The target is a NadR/Ttd14 AAA domain-containing protein from Bacteroidota, and the sequence here may be just one domain of it.

Target sequence: MEKEININKERIIKIVITGPESTGKTVLTEFLSRHYHTVFVPEYAREYLEQREGPYSYEDVEHIALKQIELEKMYLGKATRVLFYDTWLIITKTWFRIVFGKYPEWLDNKIRESSVDLYLMCYYDIPWIADPLRENPGRMRKKLFNIYQDEINKTAVPFEIIKGKGMIRFHNALKIVDRFLKEDC

The binder is a 66-residue minibinder with three helices.

Starting binder: NANDEFHEFMFRFLQGYPLSEEQEELLKYFEELEEEEDDEDLSDMENLQKVARRLKRRLEEEEAQQ

Folding the sequences together gives this model.
């Protein structure tokens, strides 16, 4: 009796949109949340940056990470079926490592415990107005993509790479998410 | 100051946020440094850390010229 009630109503599938480029991630995350009639966890760091004057310290990045985790709890309560994330903690870990050369050990625990079901990695394409003649994406954005992929691989959570521009990108993402949600039913 | 400018730029670059005109110029310089300094014997993380330190040094030198 109780098993049937809990199984059908309470599991929220968690899908993180990540990658080295912000505007495409946010637009895609908003599109997906609207399409599946749910909400998404926005990245707290943007708000913090707009209100903060430097210098940025290790403790500021810690604050951002902790608030991001706290913010998830609110959006989990509003989600139906699936919750999307406009980025997550792997990007914050990378920020720590590049700028400070170290990061808090608890961050690895939080990444592992977050129970993400799928990562969607946005390919390192130029934004919507990108030059169509560009054959080599920026070397540094490629390095960031590789770093994120390595961290995702450590989690053993499946990931899919989202390629394409404009409406093609949205369509590709929809096919992946639809397939994923059907298989996890 | 140079420290504030460095950290704001690095945050926006790493998170992929829009850059100001001044920060776009920093990005061009940062990309040039990476292209010049890339070391195949280092990991991607180590290369990015190296180039980030060089960018910070450049900004500190510019501040000292004021």
């Amino acid at each position: 009796m109780e098993k049937e009630i809990n199984i059908n109503k309470e599991r929220i599938i968690k899908i993180v949109i990540t990658g080295p480029e912000s505007t495409g991630k946010t637009v895609l995350t908003e599109f997906l949340s609207r399409h599946y009639h749910t909400v998404f966890v926005p990245e707290y760091a943007r708000e913090y940056l707009e209100q903060r004057e430097g210098p940025y310290s290790y403790e500021d990045v810690e604050h951002i990470a902790l608030k991001q985790i706290e913010l998830e709890k609110m959006y989990l309560g509003k989600a139906t079926r699936v919750l999307f994330y406009d980025t997550w903690l792997i990007i914050t870990k990378t920020w720590f490592r590049i700028v400070f050369g170290k990061y808090p050990e608890w961050l690895d625990n939080k990444i592992r415990e977050s129970s993400v079901d799928l990562y969607l990695m946005c390919y390192y394409d130029i934004p919507w107005i990108a030059d169509p003649l560009r054959e080599n994406p920026g070397r540094m954005r490629k390095k960031l993509f590789n770093i994120y992929q390595d961290e995702i691989n450590k989690t053993a959570v499946p990931f899919e790479i989202i390629k394409g521009k404009g409406m093609i990108r949205f369509h590709n993402a929809l096919k992946i998410v639809d397939r994923f949600l059907k298989e996890d039913c | 100051n140079a420290n504030d400018e460095f950290h704001e730029f690095m945050f926006r670059f790493l998170q992929g946020y829009p850059l100001s005109e001044e920060q776009e110029e920093l990005l061009k310089y940062f990309e040039e440094l990476e292209e010049e300094e890339d070391d195949e014997d280092l990991s991607d993380m180590e290369n990015l850390q190296k180039v980030a330190r060089r960018l910070k040094r450049r900004l500190e030198e510019e501040e000292a010229q004021q």

The target's site is mostly helical, taking in the stretches Ala45 to Leu49, Ile91 to Phe100 and Arg139 to Tyr148, along with loop residues such as Glu43 and Tyr56. Every structure and outcome here is a computed view of the interface, and none comes from the bench. Each step edits the reference, meaning the best design so far, and is compared with it.

Q: Categorise M45N by its predicted effect: affinity-enhancing, affinity-reducing or affinity-neutral.

A: Strongly affinity-reducing, as predicted. In the reference, Met45 on the binder's third helix lies against the target's Arg97, Ile98 and Ile147. With asparagine, no reliable binding pose emerges. A short polar amide is probably a poor substitute for a long, greasy side chain between isoleucines. The edit is dropped.

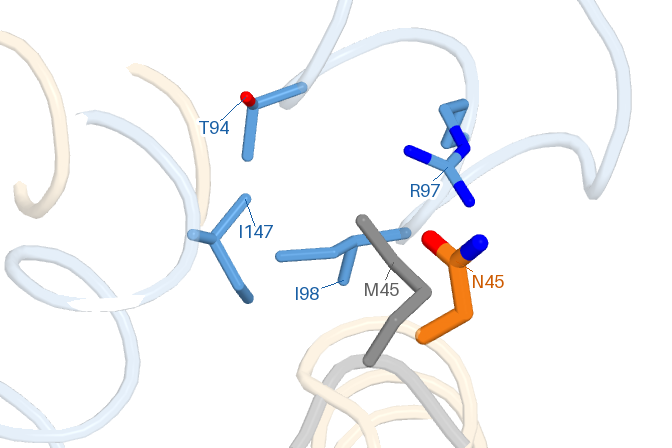
M45N overlaid on the earlier pose near target Arg97, Ile98 and Ile147, with the old side chain gray, the new one orange and target residues blue. Each close-up shows one of several predicted models, with close polar atoms joined by dashes; the discussion ignores those that don't recur across predictions.

Q: Is Y17Q predicted to make this a better binder?

A: No, a far worse one. Binder Tyr17, in the loop after the first helix, rests on the target's Ser22 and Arg46, whereas the glutamine variant cannot be placed with confidence. Glutamine can still form hydrogen bonds, but it lacks the broad ring that likely suits an arginine neighbour. Tyr17 stays.

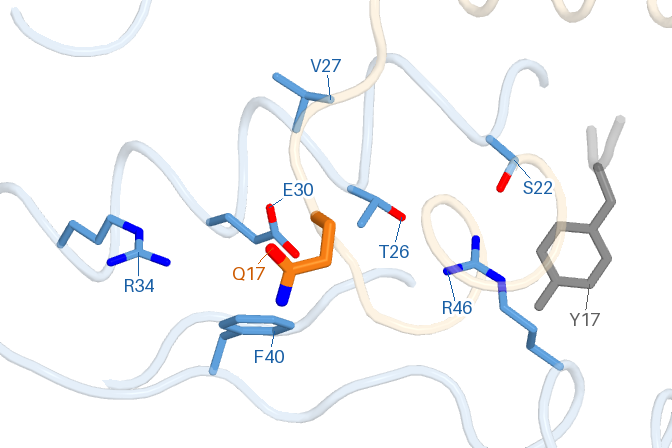
Y17Q overlaid on the earlier pose near target Ser22 and Arg46.

Q: True or false: F13A/E34P is predicted to weaken binding.

A: True, the prediction is weaker. On the binder's first helix, Ala13 still touches target Met140 but no longer reaches Leu144 as phenylalanine does. On the second helix, proline trades Glu34's salt bridges with target Arg139 and Lys143 for a backbone hydrogen bond to Arg139. Lost packing, lost charge pairing or proline's strain on a helix could each be responsible. Neither edit is kept.

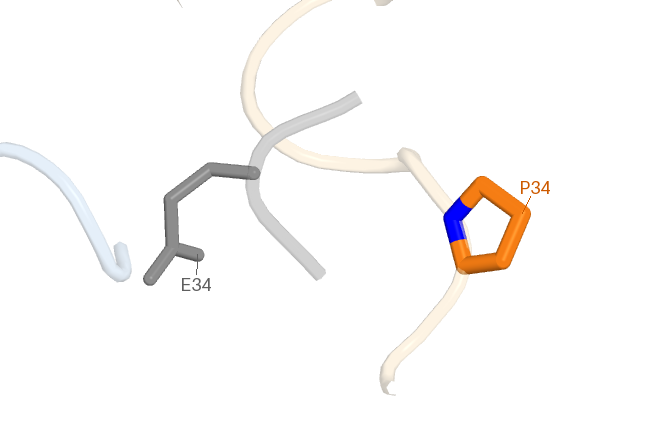
E34P with the old binder laid onto the new pose, and no target residue close enough to be drawn.

Q: Could you check whether L14Y gives the target a stronger predicted partner than the reference?

A: No, a much weaker one. Leu14, on the binder's first helix, nestles against target Trp95 and Leu144, and its backbone hydrogen-bonds to Tyr148. Tyrosine leaves the pose uncertain, perhaps because its ring is too bulky for this hydrophobic spot. Leu14 remains.

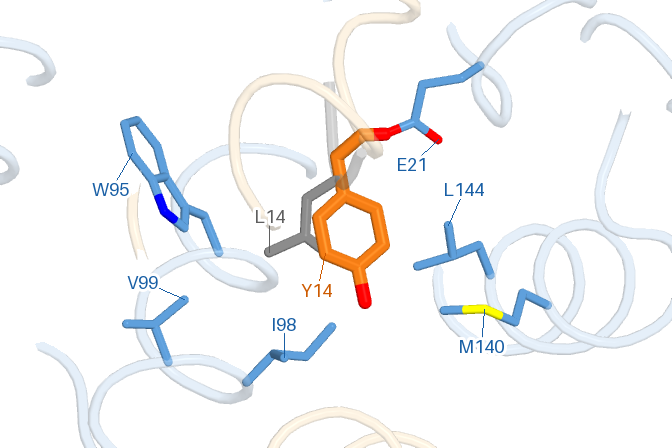
L14Y among target Trp95, Ile98, Val99 and Leu144.

Q: Categorise Q15H by its predicted effect: affinity-enhancing, affinity-reducing or affinity-neutral.

A: Affinity-enhancing, in the prediction. Gln15, at the end of the binder's first helix, only grazes the target, including Ile91 and Trp95. Histidine settles against those residues and adds a backbone hydrogen bond to target Lys25. Its flat ring plausibly fits this surface better than a flexible amide does. This variant becomes the reference.

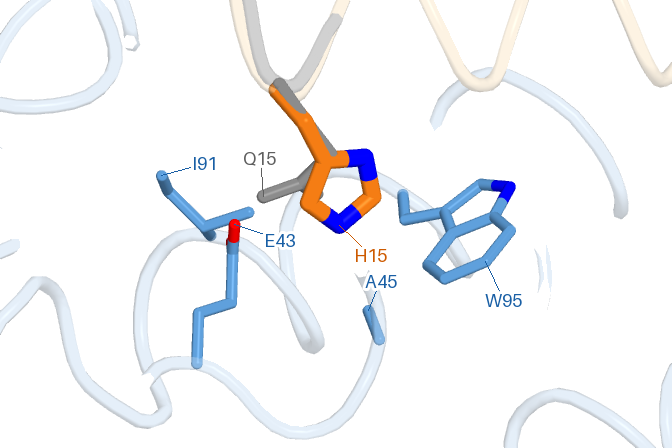
Q15H beside target Glu43, Ala45, Ile91 and Trp95.

Q: Is Y17H predicted to make this a better binder?

A: No, a far worse one. In the current reference, binder Tyr17 contacts target Ser22, Arg46 and Leu49 and hydrogen-bonds to Glu43. Histidine yields no dependable pose. Taken with the glutamine result, this suggests that the position needs tyrosine's size and reach, which a smaller ring cannot supply. The edit is discarded.

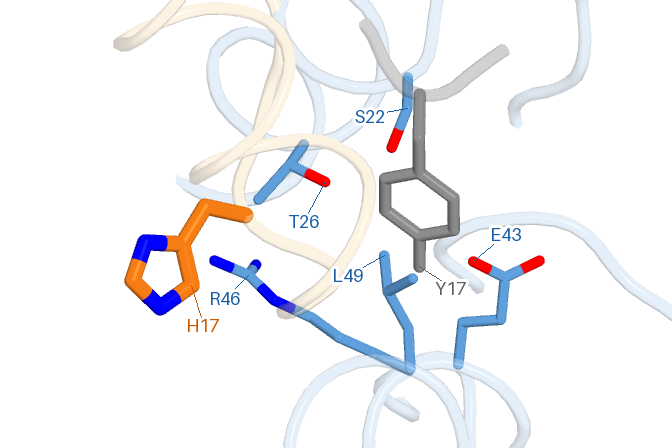
Y17H overlaid on the earlier pose near target Ser22, Glu43, Arg46 and Leu49.

Q: True or false: L14F/L48V is predicted to weaken binding.

A: True, it is predicted to be much weaker. Binder Phe14 keeps target Trp95 and Leu144 and adds Ile98, but the hydrogen bond to Tyr148 goes. On the third helix, the shorter Val48 retains target Ile98, Met140 and Lys143 while losing Leu144 and Ile147. Crowding at one position, a gap at the other, or both may explain the drop. The leucines stay.

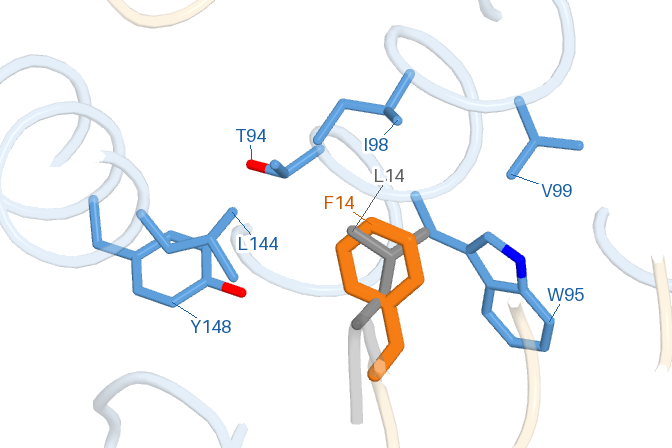
L14F among target Trp95, Ile98, Leu144 and Tyr148.

Q: Could you check whether D4N gives the target a stronger predicted partner than the reference?

A: No, a roughly equivalent one. Asp4, near the start of the binder's first helix, just brushes target Pro55, while asparagine leans on Tyr56. The side chains are similar in size, and the charge appears to matter little at this edge. The reference is unchanged.

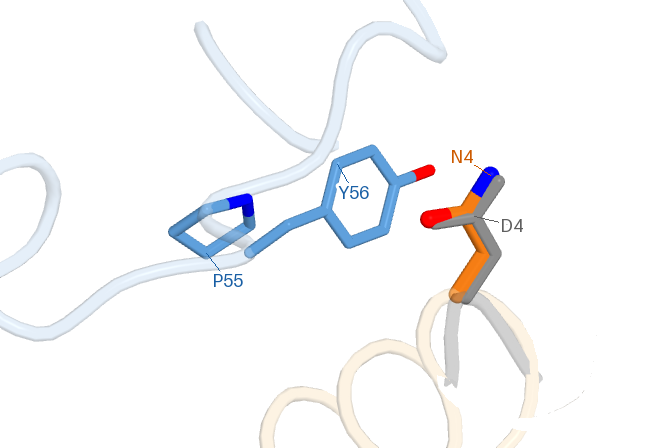
D4N beside target Pro55 and Tyr56.

Q: Categorise L19F/E35A by its predicted effect: affinity-enhancing, affinity-reducing or affinity-neutral.

A: The pair is predicted to be affinity-enhancing. Binder loop residue Leu19 skims target Arg141, and Phe19 has no lasting target contact. On the second helix, Glu35 has none either, and Ala35 only grazes target Arg139, so direct contacts do not explain the gain.

Elsewhere, binder Asn3 and Tyr17 gain hydrogen bonds to the backbones of target Tyr56 and Arg46 respectively, and binder Phe30 meets Met140, although binder Leu14 loses its bond to target Tyr148. The binder may be seating itself differently, but neither edit can be credited alone. Both enter the reference.

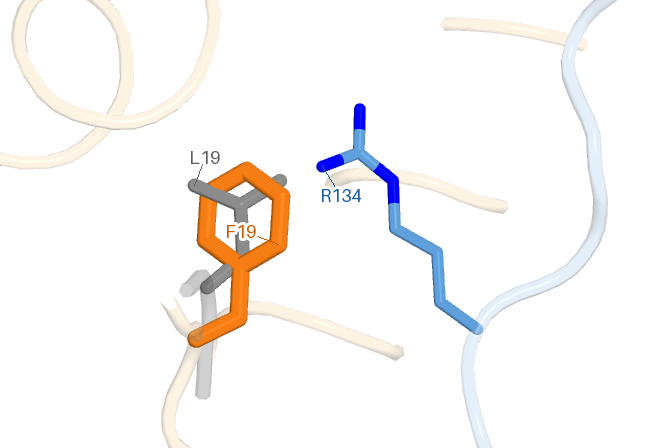
L19F near target Arg134, with the old binder laid onto the new pose.

Q: Is M10Q/M45K predicted to make this a better binder?

A: No, a far worse one. Met10 on the binder's first helix covers target Val99, and Met45 covers Arg97, Ile98 and Ile147. With both replaced, no convincing pose remains. Each edit brings polarity to a greasy patch, and lysine also puts positive charge near the target's arginine. The result echoes M45N, though the blame cannot be divided. The methionines stay.

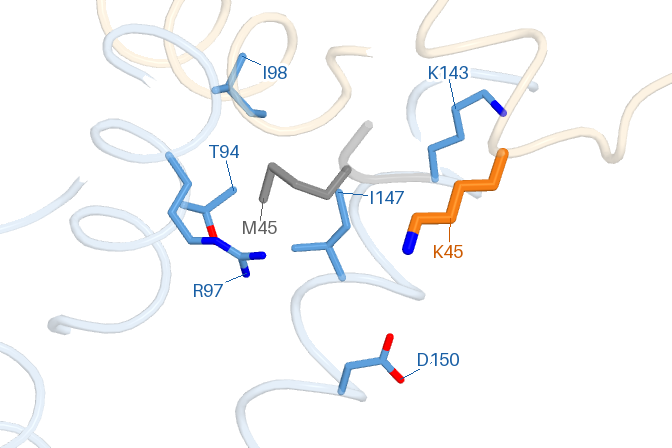
M45K overlaid on the earlier pose near target Arg97, Ile98 and Ile147.

Q: True or false: D38E is predicted to weaken binding.

A: True, predicted binding weakens. Asp38, in the loop between the binder's second and third helices, forms salt bridges with target Arg139 and Lys143. Glutamate keeps only the link to Lys143. The charge is the same, so the extra length probably misplaces the carboxylate. Asp38 is retained.

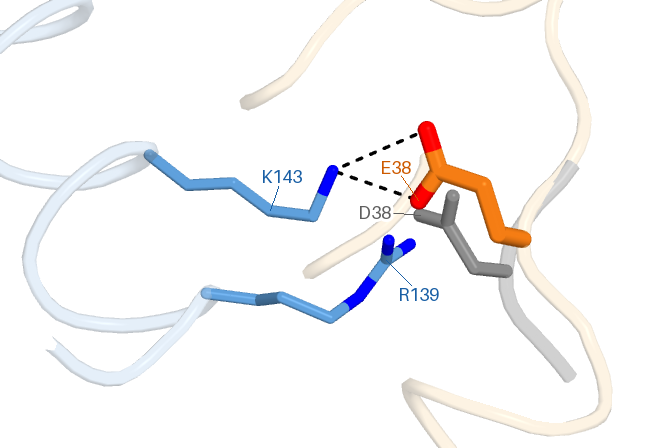
D38E beside target Arg139 and Lys143.

Q: Could you check whether H7R/F11Y gives the target a stronger predicted partner than the reference?

A: No, a weaker one. Both positions lie on the binder's first helix. Arg7 keeps histidine's contacts with target Tyr56 and Phe100, adding Val99 and hydrogen bonds to Tyr56. Phe11 sits among target Ala45, Tyr48, Leu49, Pro55 and Trp95, whereas Tyr11 picks up Tyr56 but gives up Ala45, Tyr48 and Pro55. That poorer seating may outweigh the new bonds, although this step cannot separate the edits. Both are dropped.

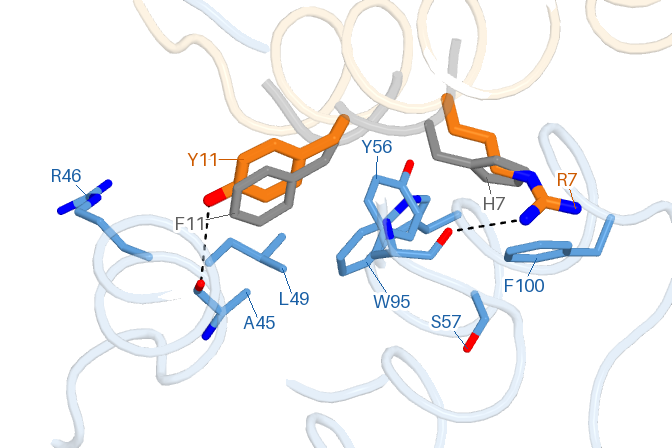
H7R/F11Y near target Ala45, Leu49, Tyr56, Trp95 and Phe100.

Q: Categorise D4Q/F11Y by its predicted effect: affinity-enhancing, affinity-reducing or affinity-neutral.

A: The prediction is strongly affinity-reducing. Binder Asp4 now rests on target Tyr56, which glutamine hardly reaches. Binder Tyr11 loses target Tyr48 and Pro55 and hydrogen-bonds to the backbone of Arg46, while binder Tyr17 loses its own bond to that backbone. The tyrosines may be competing, though D4Q could also contribute. Neither edit is carried forward.

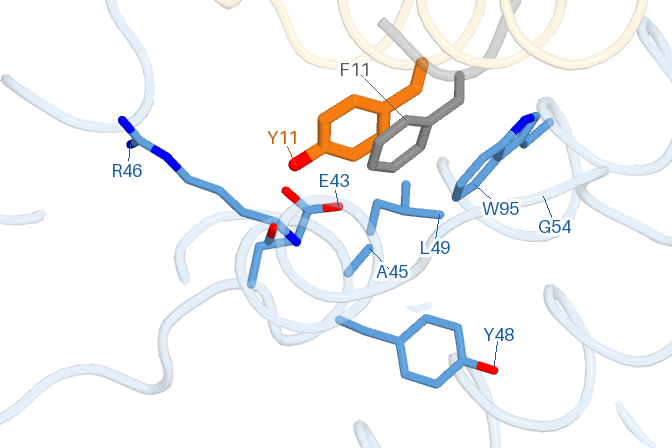
F11Y among target Ala45, Arg46, Tyr48, Leu49 and Trp95.

Q: Is F11Y alone predicted to make this a better binder?

A: No, a far worse one. Binder Tyr11 hydrogen-bonds to target Glu43 and the Arg46 backbone but again loses Tyr48 and Pro55. Binder Tyr17 loses its bond to that backbone and its contact with Leu49. An added hydroxyl is thus enough for a large predicted loss, apparently because accommodating it disturbs the surrounding packing. Phe11 stays.

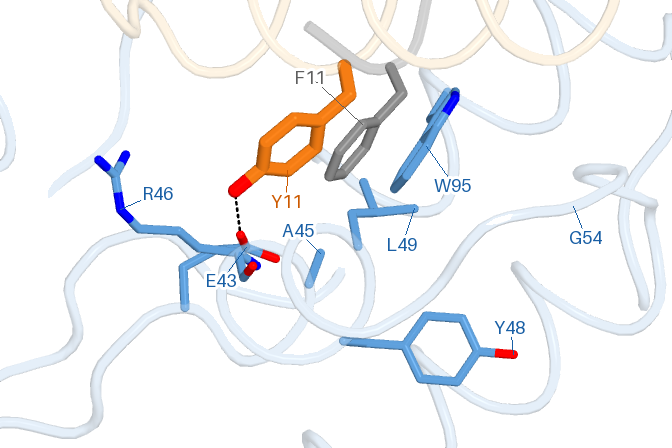
F11Y with target Glu43, Arg46, Tyr48, Leu49 and Trp95.

Q: True or false: F30L/A35L is predicted to weaken binding.

A: True, it is expected to bind more weakly. On the binder's second helix, Leu30 touches target Met140 just as phenylalanine does, and Leu35 presses on Arg139, which alanine only skims. These contacts offer no clear reason for the decline. Farther away, binder His7 loses target Phe100 and binder Asn3 loses its bond to Tyr56, hinting at a shifted pose. The reference stands.

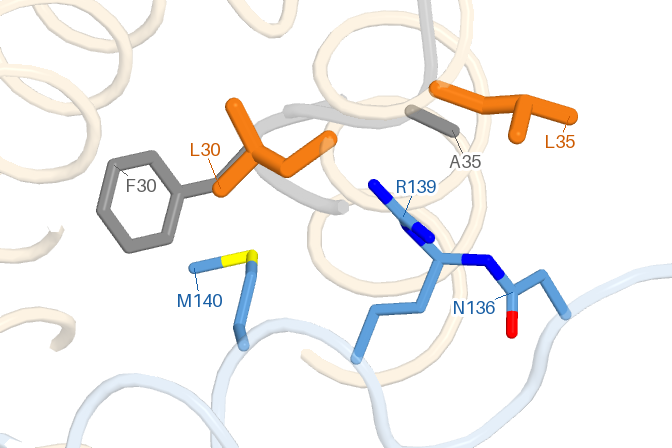
F30L/A35L near target Asn136, Arg139 and Met140.

Q: Could you check whether E34R/Q49L gives the target a stronger predicted partner than the reference?

A: No, a much weaker one. Binder Arg34 still touches target Met140 and Lys143, but glutamate's salt bridges with Arg139 and Lys143 vanish, leaving like charges together. On the third helix, Leu49 keeps target Ile98 but loses glutamine's packing and hydrogen bond with Arg97. Either loss of polar pairing could be costly. Both edits are set aside.

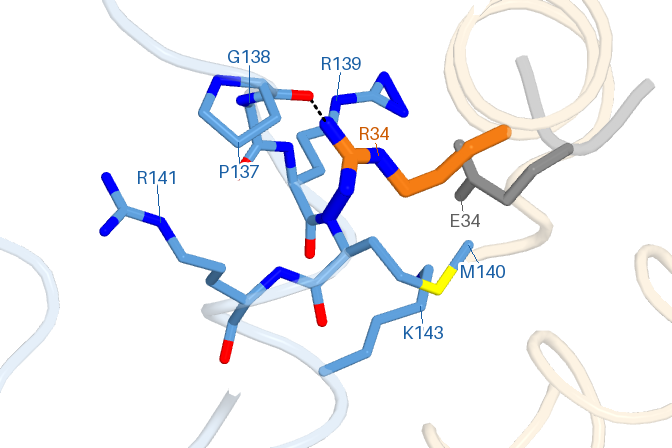
E34R beside target Arg139, Met140 and Lys143.

Q: Categorise D4W/K28V by its predicted effect: affinity-enhancing, affinity-reducing or affinity-neutral.

A: Affinity-reducing, by prediction. Binder Trp4 lies on target Gly54 and Pro55 instead of Tyr56. On the second helix, Val28 reaches target Arg134, where lysine has no stable contact. Meanwhile, binder Phe11 loses target Pro55 and binder Tyr17 loses its bond to the Arg46 backbone, so the new peripheral contacts may come at the expense of central ones. Neither edit is kept.

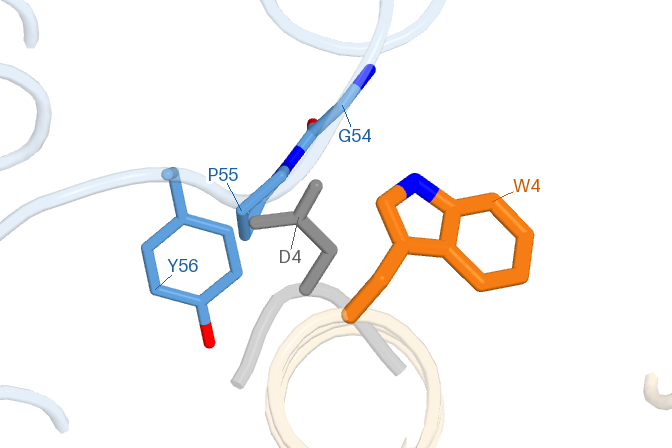
D4W beside target Gly54, Pro55 and Tyr56.

Q: Is F19E predicted to make this a better binder?

A: No, a far worse one. Unlike Phe19, which has no persistent target contact, binder Glu19 forms a salt bridge with target Arg46. However, binder Tyr17 loses its bond to target Glu43, His15 loses target Trp95, and Phe11 loses target Pro55. A hydrophobic residue at position 19 may help hold the loop in a shape that serves those contacts. Phe19 stays.

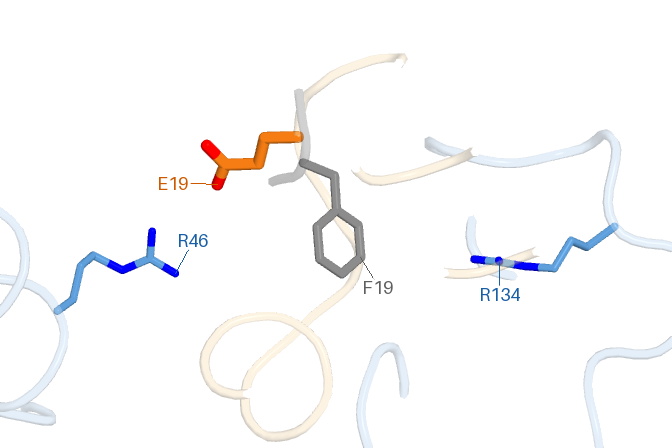
F19E near target Arg46 and Arg134.

The best design overall carries Q15H/L19F/E35A. It is predicted to bind far better than the starting binder, and its interface is modelled with confidence.

Final binder: NANDEFHEFMFRFLHGYPFSEEQEELLKYFEELEAEEDDEDLSDMENLQKVARRLKRRLEEEEAQQ

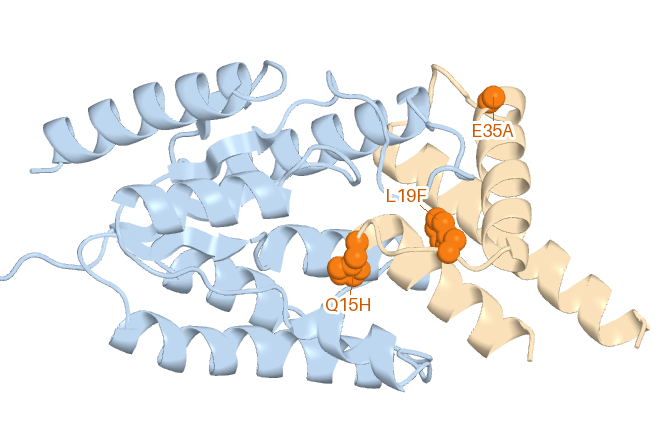
The whole final complex, with the target pale blue, the binder pale orange and the side chains that differ from the start as orange spheres.

For this target, the predictions favor a closely fitted hydrophobic face on the binder's first helix: phenylalanine at 11 against target Leu49 and Trp95, leucine at 14 against Trp95 and Leu144, and histidine at 15 against Ile91 and Trp95. In the following loop they favor tyrosine at 17, reaching target Glu43 and Arg46, and a hydrophobic residue at 19. On the third helix, methionine at 45 suits target Ile98 and Ile147. Binder Met10, Phe13 and Leu48 extend the hydrophobic face, though they are changed only in paired edits.

The target's Arg139 and Lys143 appear to want acidic partners: aspartate at binder position 38 and, on evidence from paired edits, glutamate at 34. The predictions argue against tyrosine at 11 or 14, smaller side chains at 17, polar ones at 45, and glutamate at 19 or 38. They also caution against adding a hydrogen bond or salt bridge that disturbs the contacts around it.